The starting design is a nanobody (VHH) modelled against rhodocoxin from Pseudomonadota. Every structure and every effect on binding described here comes from computation, not experiment.

Target: MPGVTVILREGEAVAVEAEIGVSMMEAIRNAGIDEVVALCGGSCSCATCHVFVEEGAEALPEMGADEADMLECSLYRQPNSRLSCQLPVTAATAGLVVRIAPEE

Starting design: EVQLVESGGGLVQPGGSLTLSCAASGFTFRILEDAWYRQAPGKKRELVAGISSDGSTYYDDSVKGRFTISRDNAKNSVYLQMNSLRAEDTAVYYCARLIRLPSGLAEFVWGQGTLVTVSS

Computed backbone of the complex, before any changes:
Amino acid sequence: MPGVTVILREGEAVAVEAEIGVSMMEAIRNAGIDEVVALCGGSCSCATCHVFVEEGAEALPEMGADEADMLECSLYRQPNSRLSCQLPVTAATAGLVVRIAPEE
Amino acid sequence: EVQLVESGGGLVQPGGSLTLSCAASGFTFRILEDAWYRQAPGKKRELVAGISSDGSTYYDDSVKGRFTISRDNAKNSVYLQMNSLRAEDTAVYYCARLIRLPSGLAEFVWGQGTLVTVSS
Repeated sequence: MPGVTVILREGEAVAVEAEIGVSMMEAIRNAGIDEVVALCGGSCSCATCHVFVEEGAEALPEMGADEADMLECSLYRQPNSRLSCQLPVTAATAGLVVRIAPEE
Repeated sequence: EVQLVESGGGLVQPGGSLTLSCAASGFTFRILEDAWYRQAPGKKRELVAGISSDGSTYYDDSVKGRFTISRDNAKNSVYLQMNSLRAEDTAVYYCARLIRLPSGLAEFVWGQGTLVTVSS
């Protein structure tokens, strides 16, 4: 299982063993990290799974139009913003570092 | 091991300026990011500003346009220039460095913090 680092809002870095085939949002929530809230269940209709990709972005798919639209409304959008529900866990995501965006 | 020591905190009047410094020492393989966090009394620690290994910077909306993070690789130091200070900026400010571990995971190394008080 590829390992990823998730940085919590207070700065704690948590190692997450992620199952290939789930979304990054699912992997984070399955690890017991409550700071990611999936209000829309991962359907890309809210931004509650907003993360910043600190390292490993080359292994991730390009941002889709729905994802970009949701992030456009975020107070905390940065160039490395992604919705974690849109990020698949693959072998290539080993070593990915994401930081959970501030609560809106 | 990496060690971080903050300095430059103190008492300043509203509208004033301070420069915080973070001196890093010790050996590490790979630095991913340097950041400043702050913790006000009774509140959770929050990210203030960060600078990635490629030099990209980011700021919390509350400080954007007033604070500037910078890094001097030759001095192994990170700075936070704080202008137009407000009472709500009163907090203990922490320097943090994100490093890549041999395992392929990452972790923050934290400084001890420096107190900034903004008071008239």

Numbering is sequential along each chain, with no antibody scheme applied. The binder's CDR3 lies against the target's strands, with L98, L105, A106 and F108 covering target G3, T5, I7, G11 and A15. In CDR1, R30 and L32 meet target E55, while Y58 in CDR2 rests on target Q78 and R99. The framework also takes part, reaching target E10, G11 and R99. Each variant is built on, and compared with, the best design so far, called the parent.

## Variant 1: L32->I

L32->I is predicted to strengthen binding. In CDR1, leucine touches target E55, whereas isoleucine reaches both E54 and E55. Branching closer to the backbone may fit the carbon portions of these glutamates better. This variant becomes the parent.

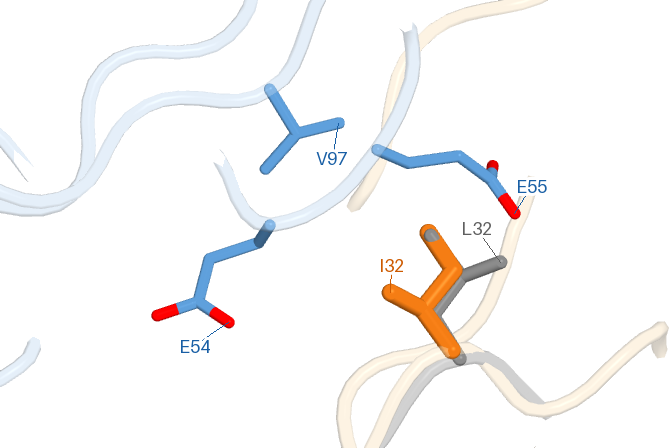
L32->I beside target E54, E55 and V97, with the old side chain gray, the new one orange and target residues blue. The close-ups each come from a single predicted structure, whose polar contacts are dashed; the description keeps to bonds found in a majority of the models.

## Variant 2: Y58->L + L105->I

With Y58->L + L105->I, the nanobody is predicted to bind far more weakly. In the parent, Y58 leans on target Q78, and L105 in CDR3 meets target G3 and A15. The variant cannot be placed reliably on the target, so its contacts are unknown, and this pairing alone cannot assign blame. Neither mutation is kept.

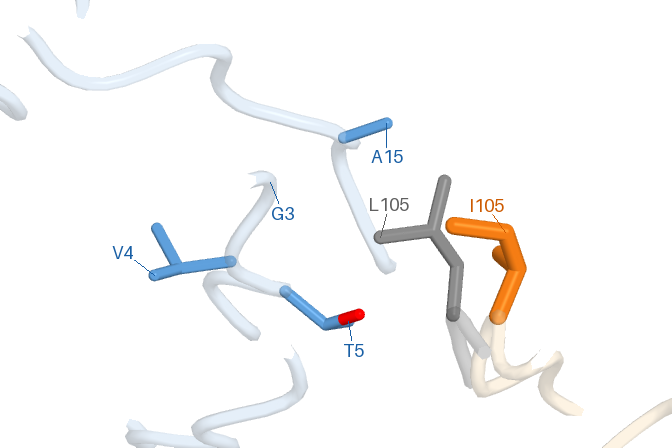
L105->I laid onto the parent's pose, near target G3, V4, T5 and A15.

## Variant 3: Y58->L

Y58->L alone is predicted to weaken binding greatly, so the previous loss can be explained without L105->I. Again no dependable pose emerges. Leucine is shorter than tyrosine and lacks its flat ring and hydroxyl, which may matter beside the polar amide of target Q78.

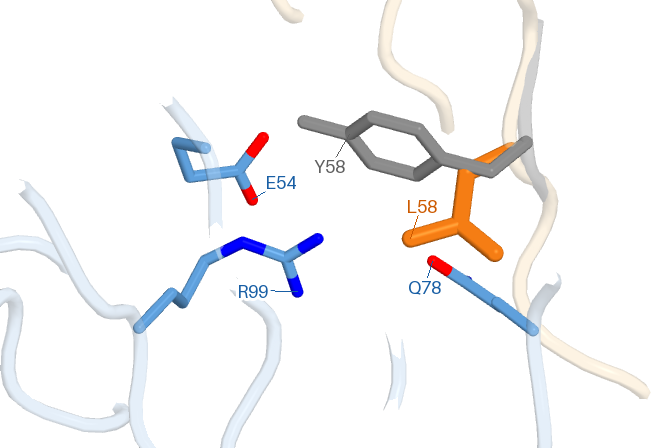
Y58->L laid onto the parent's pose, near target E54, Q78 and R99.

## Variant 4: R30->K + R100->S

Predicted binding is much weaker with R30->K + R100->S. Both parent arginines, in CDR1 and CDR3, form salt bridges with target E55, and R100 also hydrogen-bonds to the backbone of target G95. Lysine keeps the charge with less reach, while serine gives up both. Poorer pairing with E55 is plausible, but the new pose is uncertain and neither mutation is isolated.

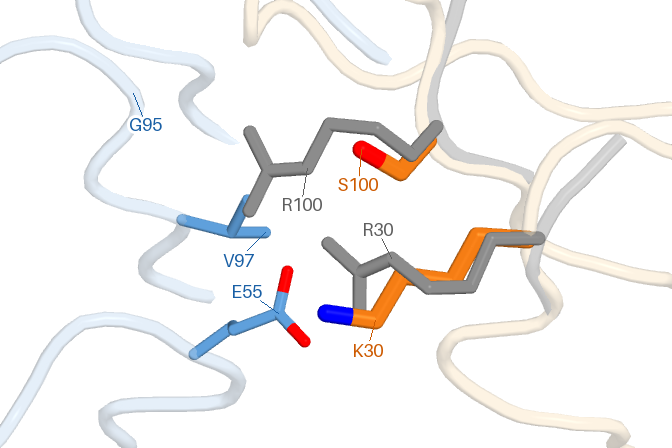
R30->K + R100->S overlaid on the parent's pose, with target E55, G95 and V97.

## Variant 5: A106->W

A106->W is predicted to weaken binding sharply. This CDR3 alanine sits against target T5 and hydrogen-bonds to it through its own backbone. Such a close approach probably leaves little room for an indole ring, although there is no trustworthy pose to confirm a clash. Alanine stays.

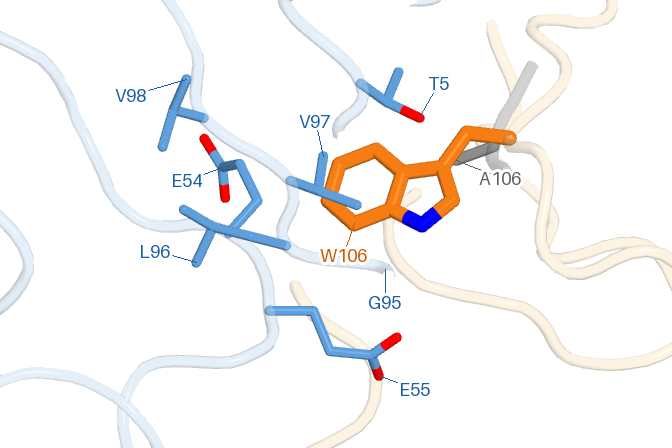
A106->W overlaid on the parent's pose, with target residues including T5, G95 and V97.

## Variant 6: I32->N + L98->E

The variant carrying I32->N + L98->E is predicted to bind much more weakly, and its placement is unresolved. The parent's I32 lies against target E54 and E55, and L98 in CDR3 against target I7. Both mutations replace hydrocarbon with groups that are costly to pull out of water, and glutamate adds negative charge near an acidic surface. Either could be responsible.

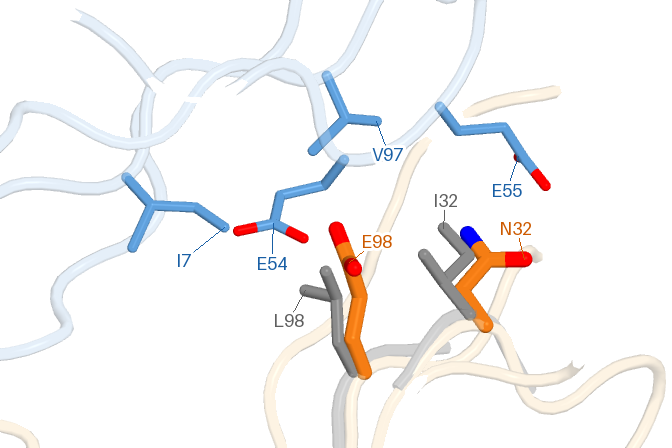
I32->N + L98->E laid onto the parent's pose, near target I7, E54, E55 and V97.

## Variant 7: E107->T

E107->T brings a large predicted weakening of binding. This CDR3 glutamate only grazes target A13, and the threonine variant has no reliable pose, so the contacts do not explain the result. An effect on the loop's own shape is possible. E107 is retained.

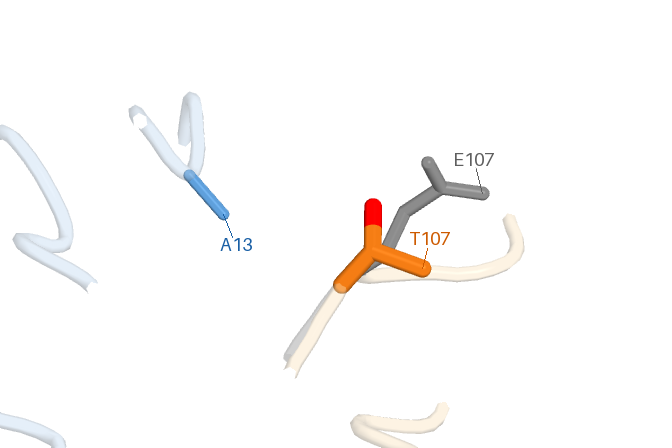
E107->T beside target A13.

## Variant 8: Y58->E

Y58->E is predicted to weaken binding severely. It removes the ring that rests on target Q78 and introduces a carboxylate in the neighbourhood of target E54. Lost packing and charge repulsion could both contribute, though the variant's position is too uncertain to tell.

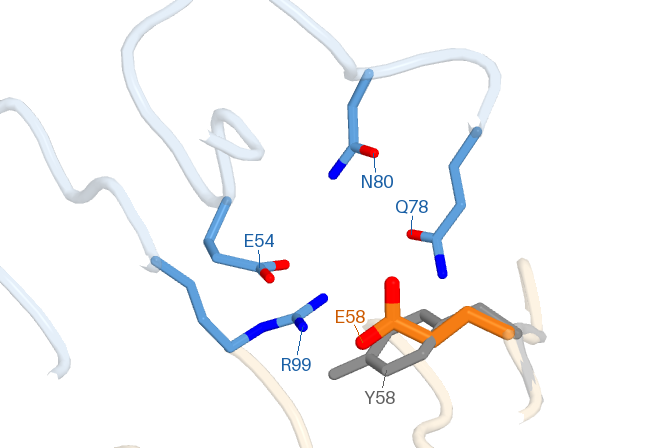
Y58->E overlaid on the parent's pose, with target E54, Q78, N80 and R99.

## Variant 9: Y58->F

With Y58->F, the design is predicted to bind far more weakly. Phenylalanine keeps the ring that meets target Q78 and lacks only the hydroxyl, yet no convincing pose results. This suggests that tyrosine's polar tip matters, although the parent's contacts show no hydrogen bond to account for it.

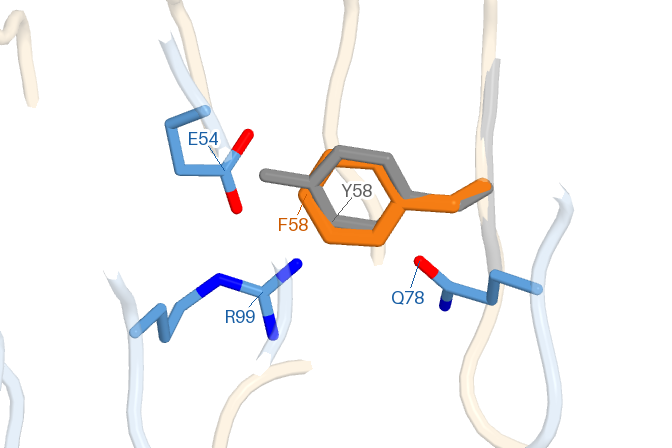
Y58->F laid onto the parent's pose, near target E54, Q78 and R99.

## Variant 10: R30->N + A106->Y

Together, R30->N + A106->Y are predicted to weaken binding greatly. Neutral asparagine cannot reproduce the arginine's salt bridge to target E55, and tyrosine may crowd the close approach to target T5. The new contacts cannot be read with confidence, nor the two effects separated. The parent is unchanged.

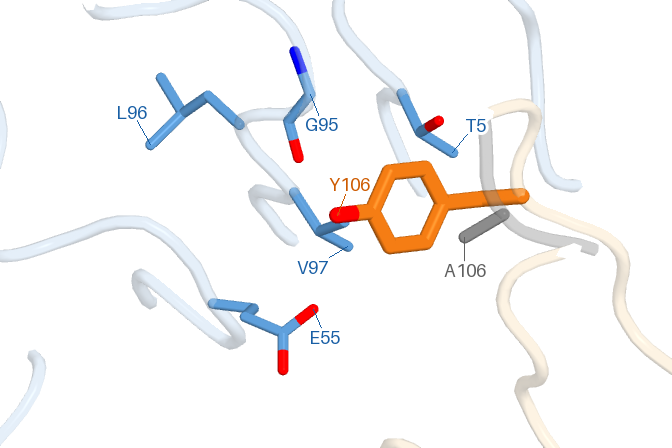
A106->Y overlaid on the parent's pose, with target T5, E55, G95, L96 and V97.

## Variant 11: F29->G + I31->V

The F29->G + I31->V variant is predicted to bind more tightly. Neither CDR1 position touches the target consistently, before or after, so direct contacts offer no explanation. Smaller side chains and glycine's flexibility might help the loop present its neighbouring R30 and I32. Both mutations are carried forward, their separate contributions unknown.

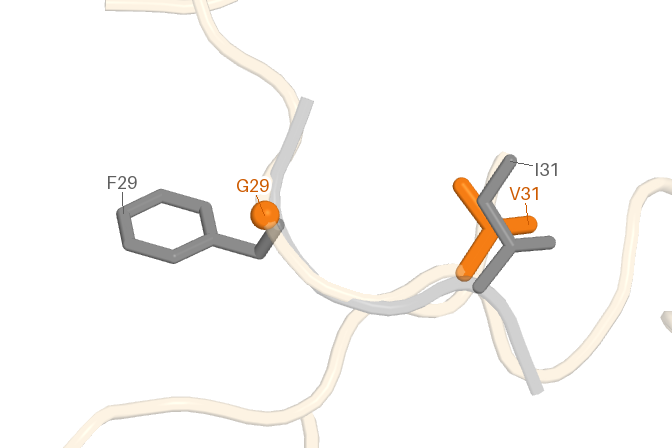
F29->G + I31->V, with no target residue close enough to be drawn.

## Variant 12: I32->N

On its own, I32->N is predicted to weaken binding by a wide margin. Isoleucine contacts target E55 in this parent, while the asparagine variant has no well-defined pose. The two side chains are similar in size, which suggests that nonpolar packing matters here even though the partner is charged.

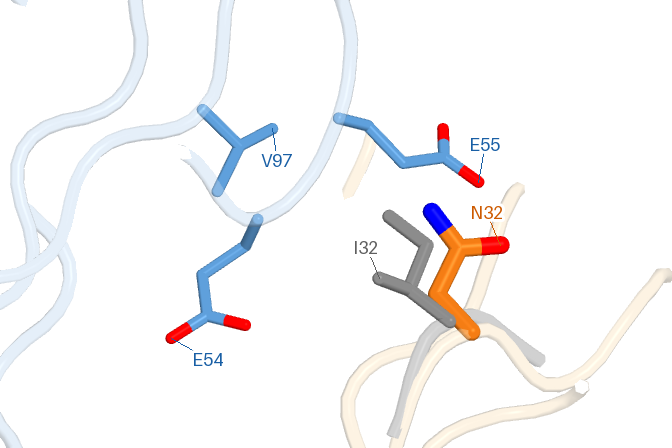
I32->N laid onto the parent's pose, near target E54, E55 and V97.

## Variant 13: S52->Y

S52->Y is predicted to strengthen binding greatly. The small CDR2 serine makes no lasting contact, but tyrosine lies against target E54 and hydrogen-bonds to both E54 and N80 of the target. Its ring appears to span a gap and deliver a hydroxyl to polar partners that serine cannot reach. This variant becomes the parent.

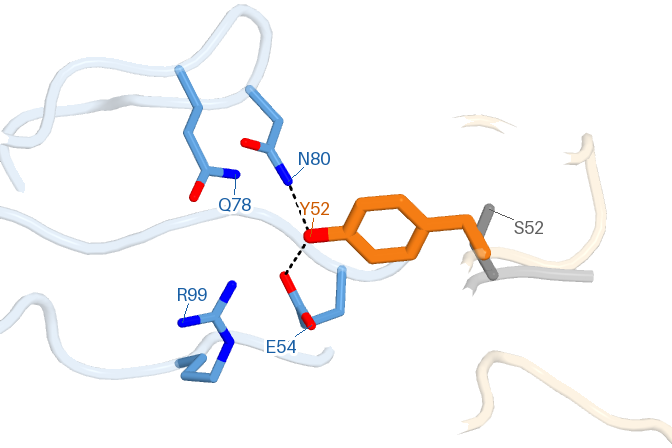
S52->Y among target E54, Q78, N80 and R99.

## Variant 14: I32->N

Made in the parent that carries Y52, I32->N is predicted to weaken binding. Asparagine gains a hydrogen bond to target E55 but gives up isoleucine's packing against E54 and E55, and framework L47 loses contact with target R99. The new bond apparently does not repay these losses. The penalty is milder than before, perhaps because Y52 helps hold the binder in place. I32 stays.

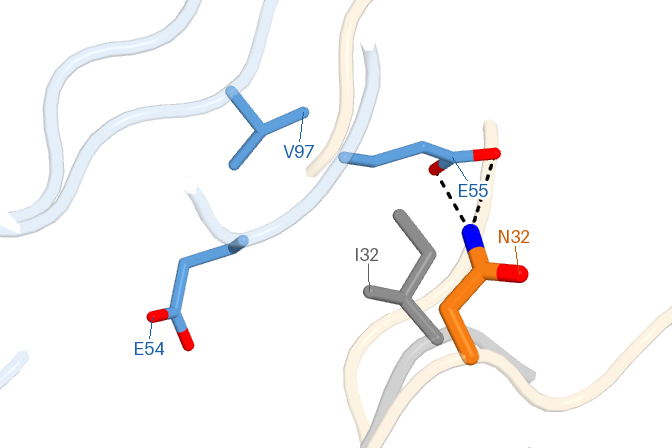
I32->N beside target E54, E55 and V97.

## Variant 15: A106->Q

With A106->Q, the nanobody is predicted to bind much more weakly. Alanine's snug contact and backbone hydrogen bond with target T5 give way to an uncertain pose. Glutamine is slimmer and more flexible than the aromatic rings tried here, but it may still be too large.

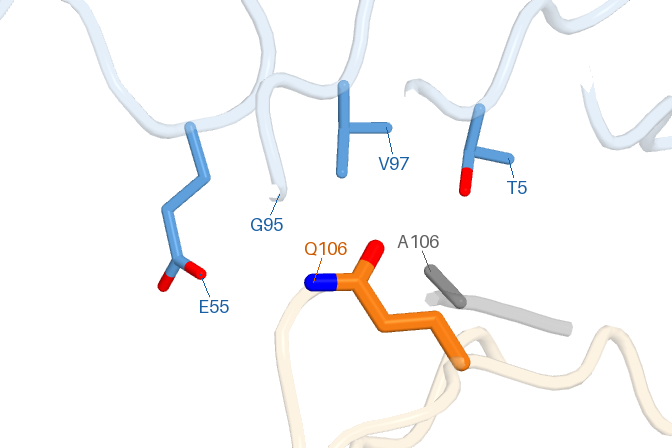
A106->Q overlaid on the parent's pose, with target T5, E55, G95 and V97.

## Variant 16: F108->Q

F108->Q leaves predicted binding about the same. The CDR3 phenylalanine covers target I7 and G11, whereas glutamine hydrogen-bonds to the G11 backbone. Glycine has no side chain to shield its backbone, and this polar contact seems to offset the lost packing. With no clear gain, the parent keeps F108.

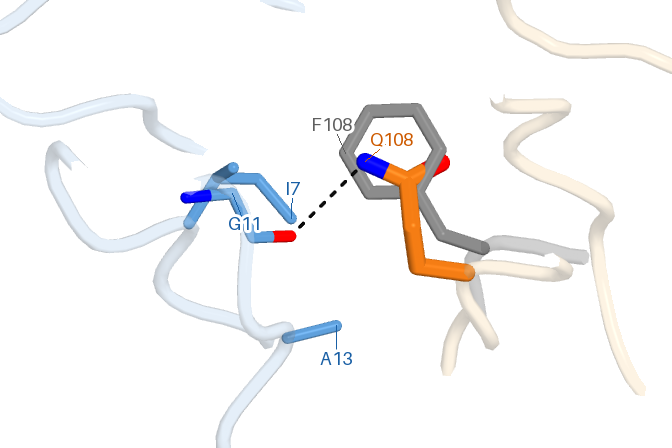
F108->Q beside target I7, G11 and A13.

## Variant 17: A106->N

A106->N is predicted to weaken binding drastically. The variant cannot be positioned with confidence, so the fate of the backbone hydrogen bond to target T5 is unknown. Asparagine, glutamine and tryptophan differ in chemistry but all exceed alanine in size, making lack of space the simplest shared explanation.

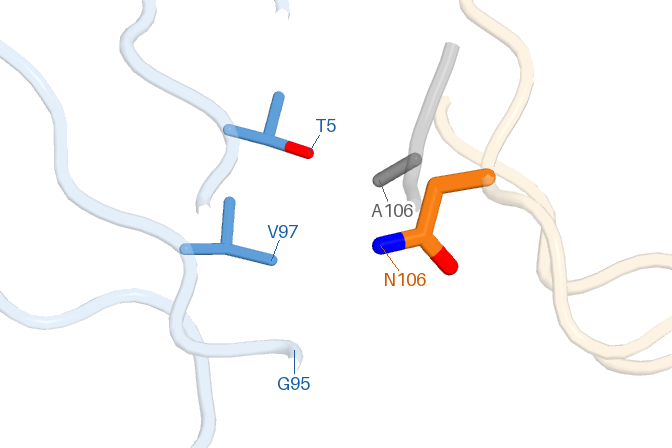
A106->N laid onto the parent's pose, near target T5, G95 and V97.

## Variant 18: Y58->W

The Y58->W variant is predicted to bind more weakly. Tyrosine rests on target Q78 and R99; tryptophan keeps Q78, leaves R99 and reaches target F52 and P102. Target R99 meanwhile gains a salt bridge with binder E33 and a hydrogen bond with binder Y37. These added contacts do not explain a loss, but the larger ring may force a less favorable arrangement. Y58 is retained.

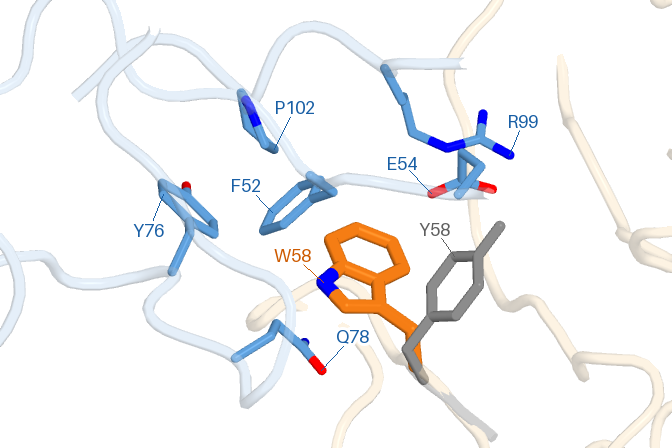
Y58->W among target F52, E54, Y76, Q78, R99 and P102.

## Variant 19: Y52->N

Y52->N is predicted to weaken binding. Tyrosine's packing and its hydrogen bonds to target E54 and N80 dwindle to a glancing contact with E54. Like the original serine, asparagine can form hydrogen bonds but is probably too short to make them here. The parent stands.

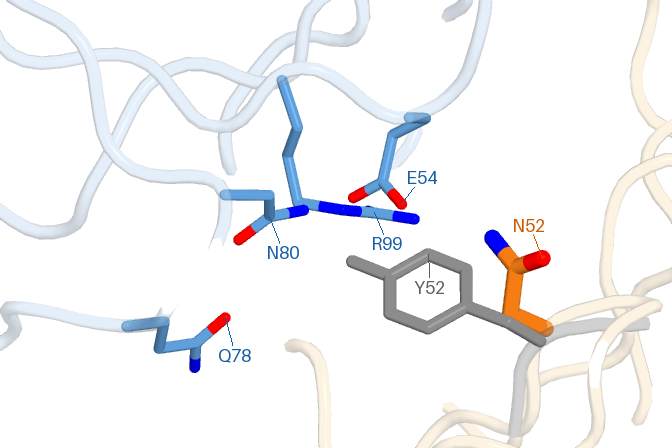
Y52->N among target E54, Q78, N80 and R99.

## The final design and what the target wants

The best design is variant 13, which carries F29->G + I31->V + L32->I + S52->Y and is predicted to bind far more tightly than the start, with a confidently modelled interface.

Final design: EVQLVESGGGLVQPGGSLTLSCAASGFTGRVIEDAWYRQAPGKKRELVAGIYSDGSTYYDDSVKGRFTISRDNAKNSVYLQMNSLRAEDTAVYYCARLIRLPSGLAEFVWGQGTLVTVSS

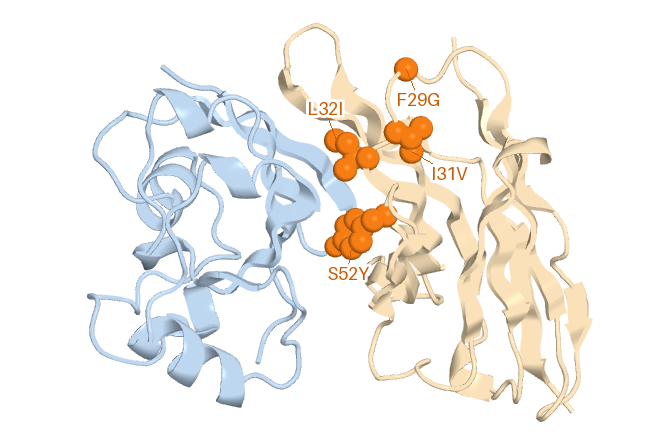
The whole final complex, with the target pale blue, the binder pale orange and side chains that differ from the start as orange spheres.

Around the target's acidic E54 and E55, the predictions favor a combination of packing, reach and charge. That means isoleucine at binder position 32 and a tyrosine at 52 long enough to hydrogen-bond to target E54 and N80. They also favor keeping binder R30 and R100 paired with target E55, though neither arginine is tested alone. Smaller residues at binder positions 29 and 31 help as a pair, presumably indirectly.

Beside target Q78 and R99, binder position 58 does best as tyrosine, ahead of even the other aromatics tried. Along the target's strands, the predictions favor a small alanine at binder position 106, with its backbone bonded to target T5. Binder L98 and L105 supply nonpolar contacts whose individual worth is unresolved, while position 108 accepts either phenylalanine or glutamine.

The changes to avoid, by these predictions, are enlarging A106, putting a polar asparagine at 32, shortening Y52, and replacing Y58. E107->T is also disfavored, a reminder that a residue with little target contact is not necessarily free to change.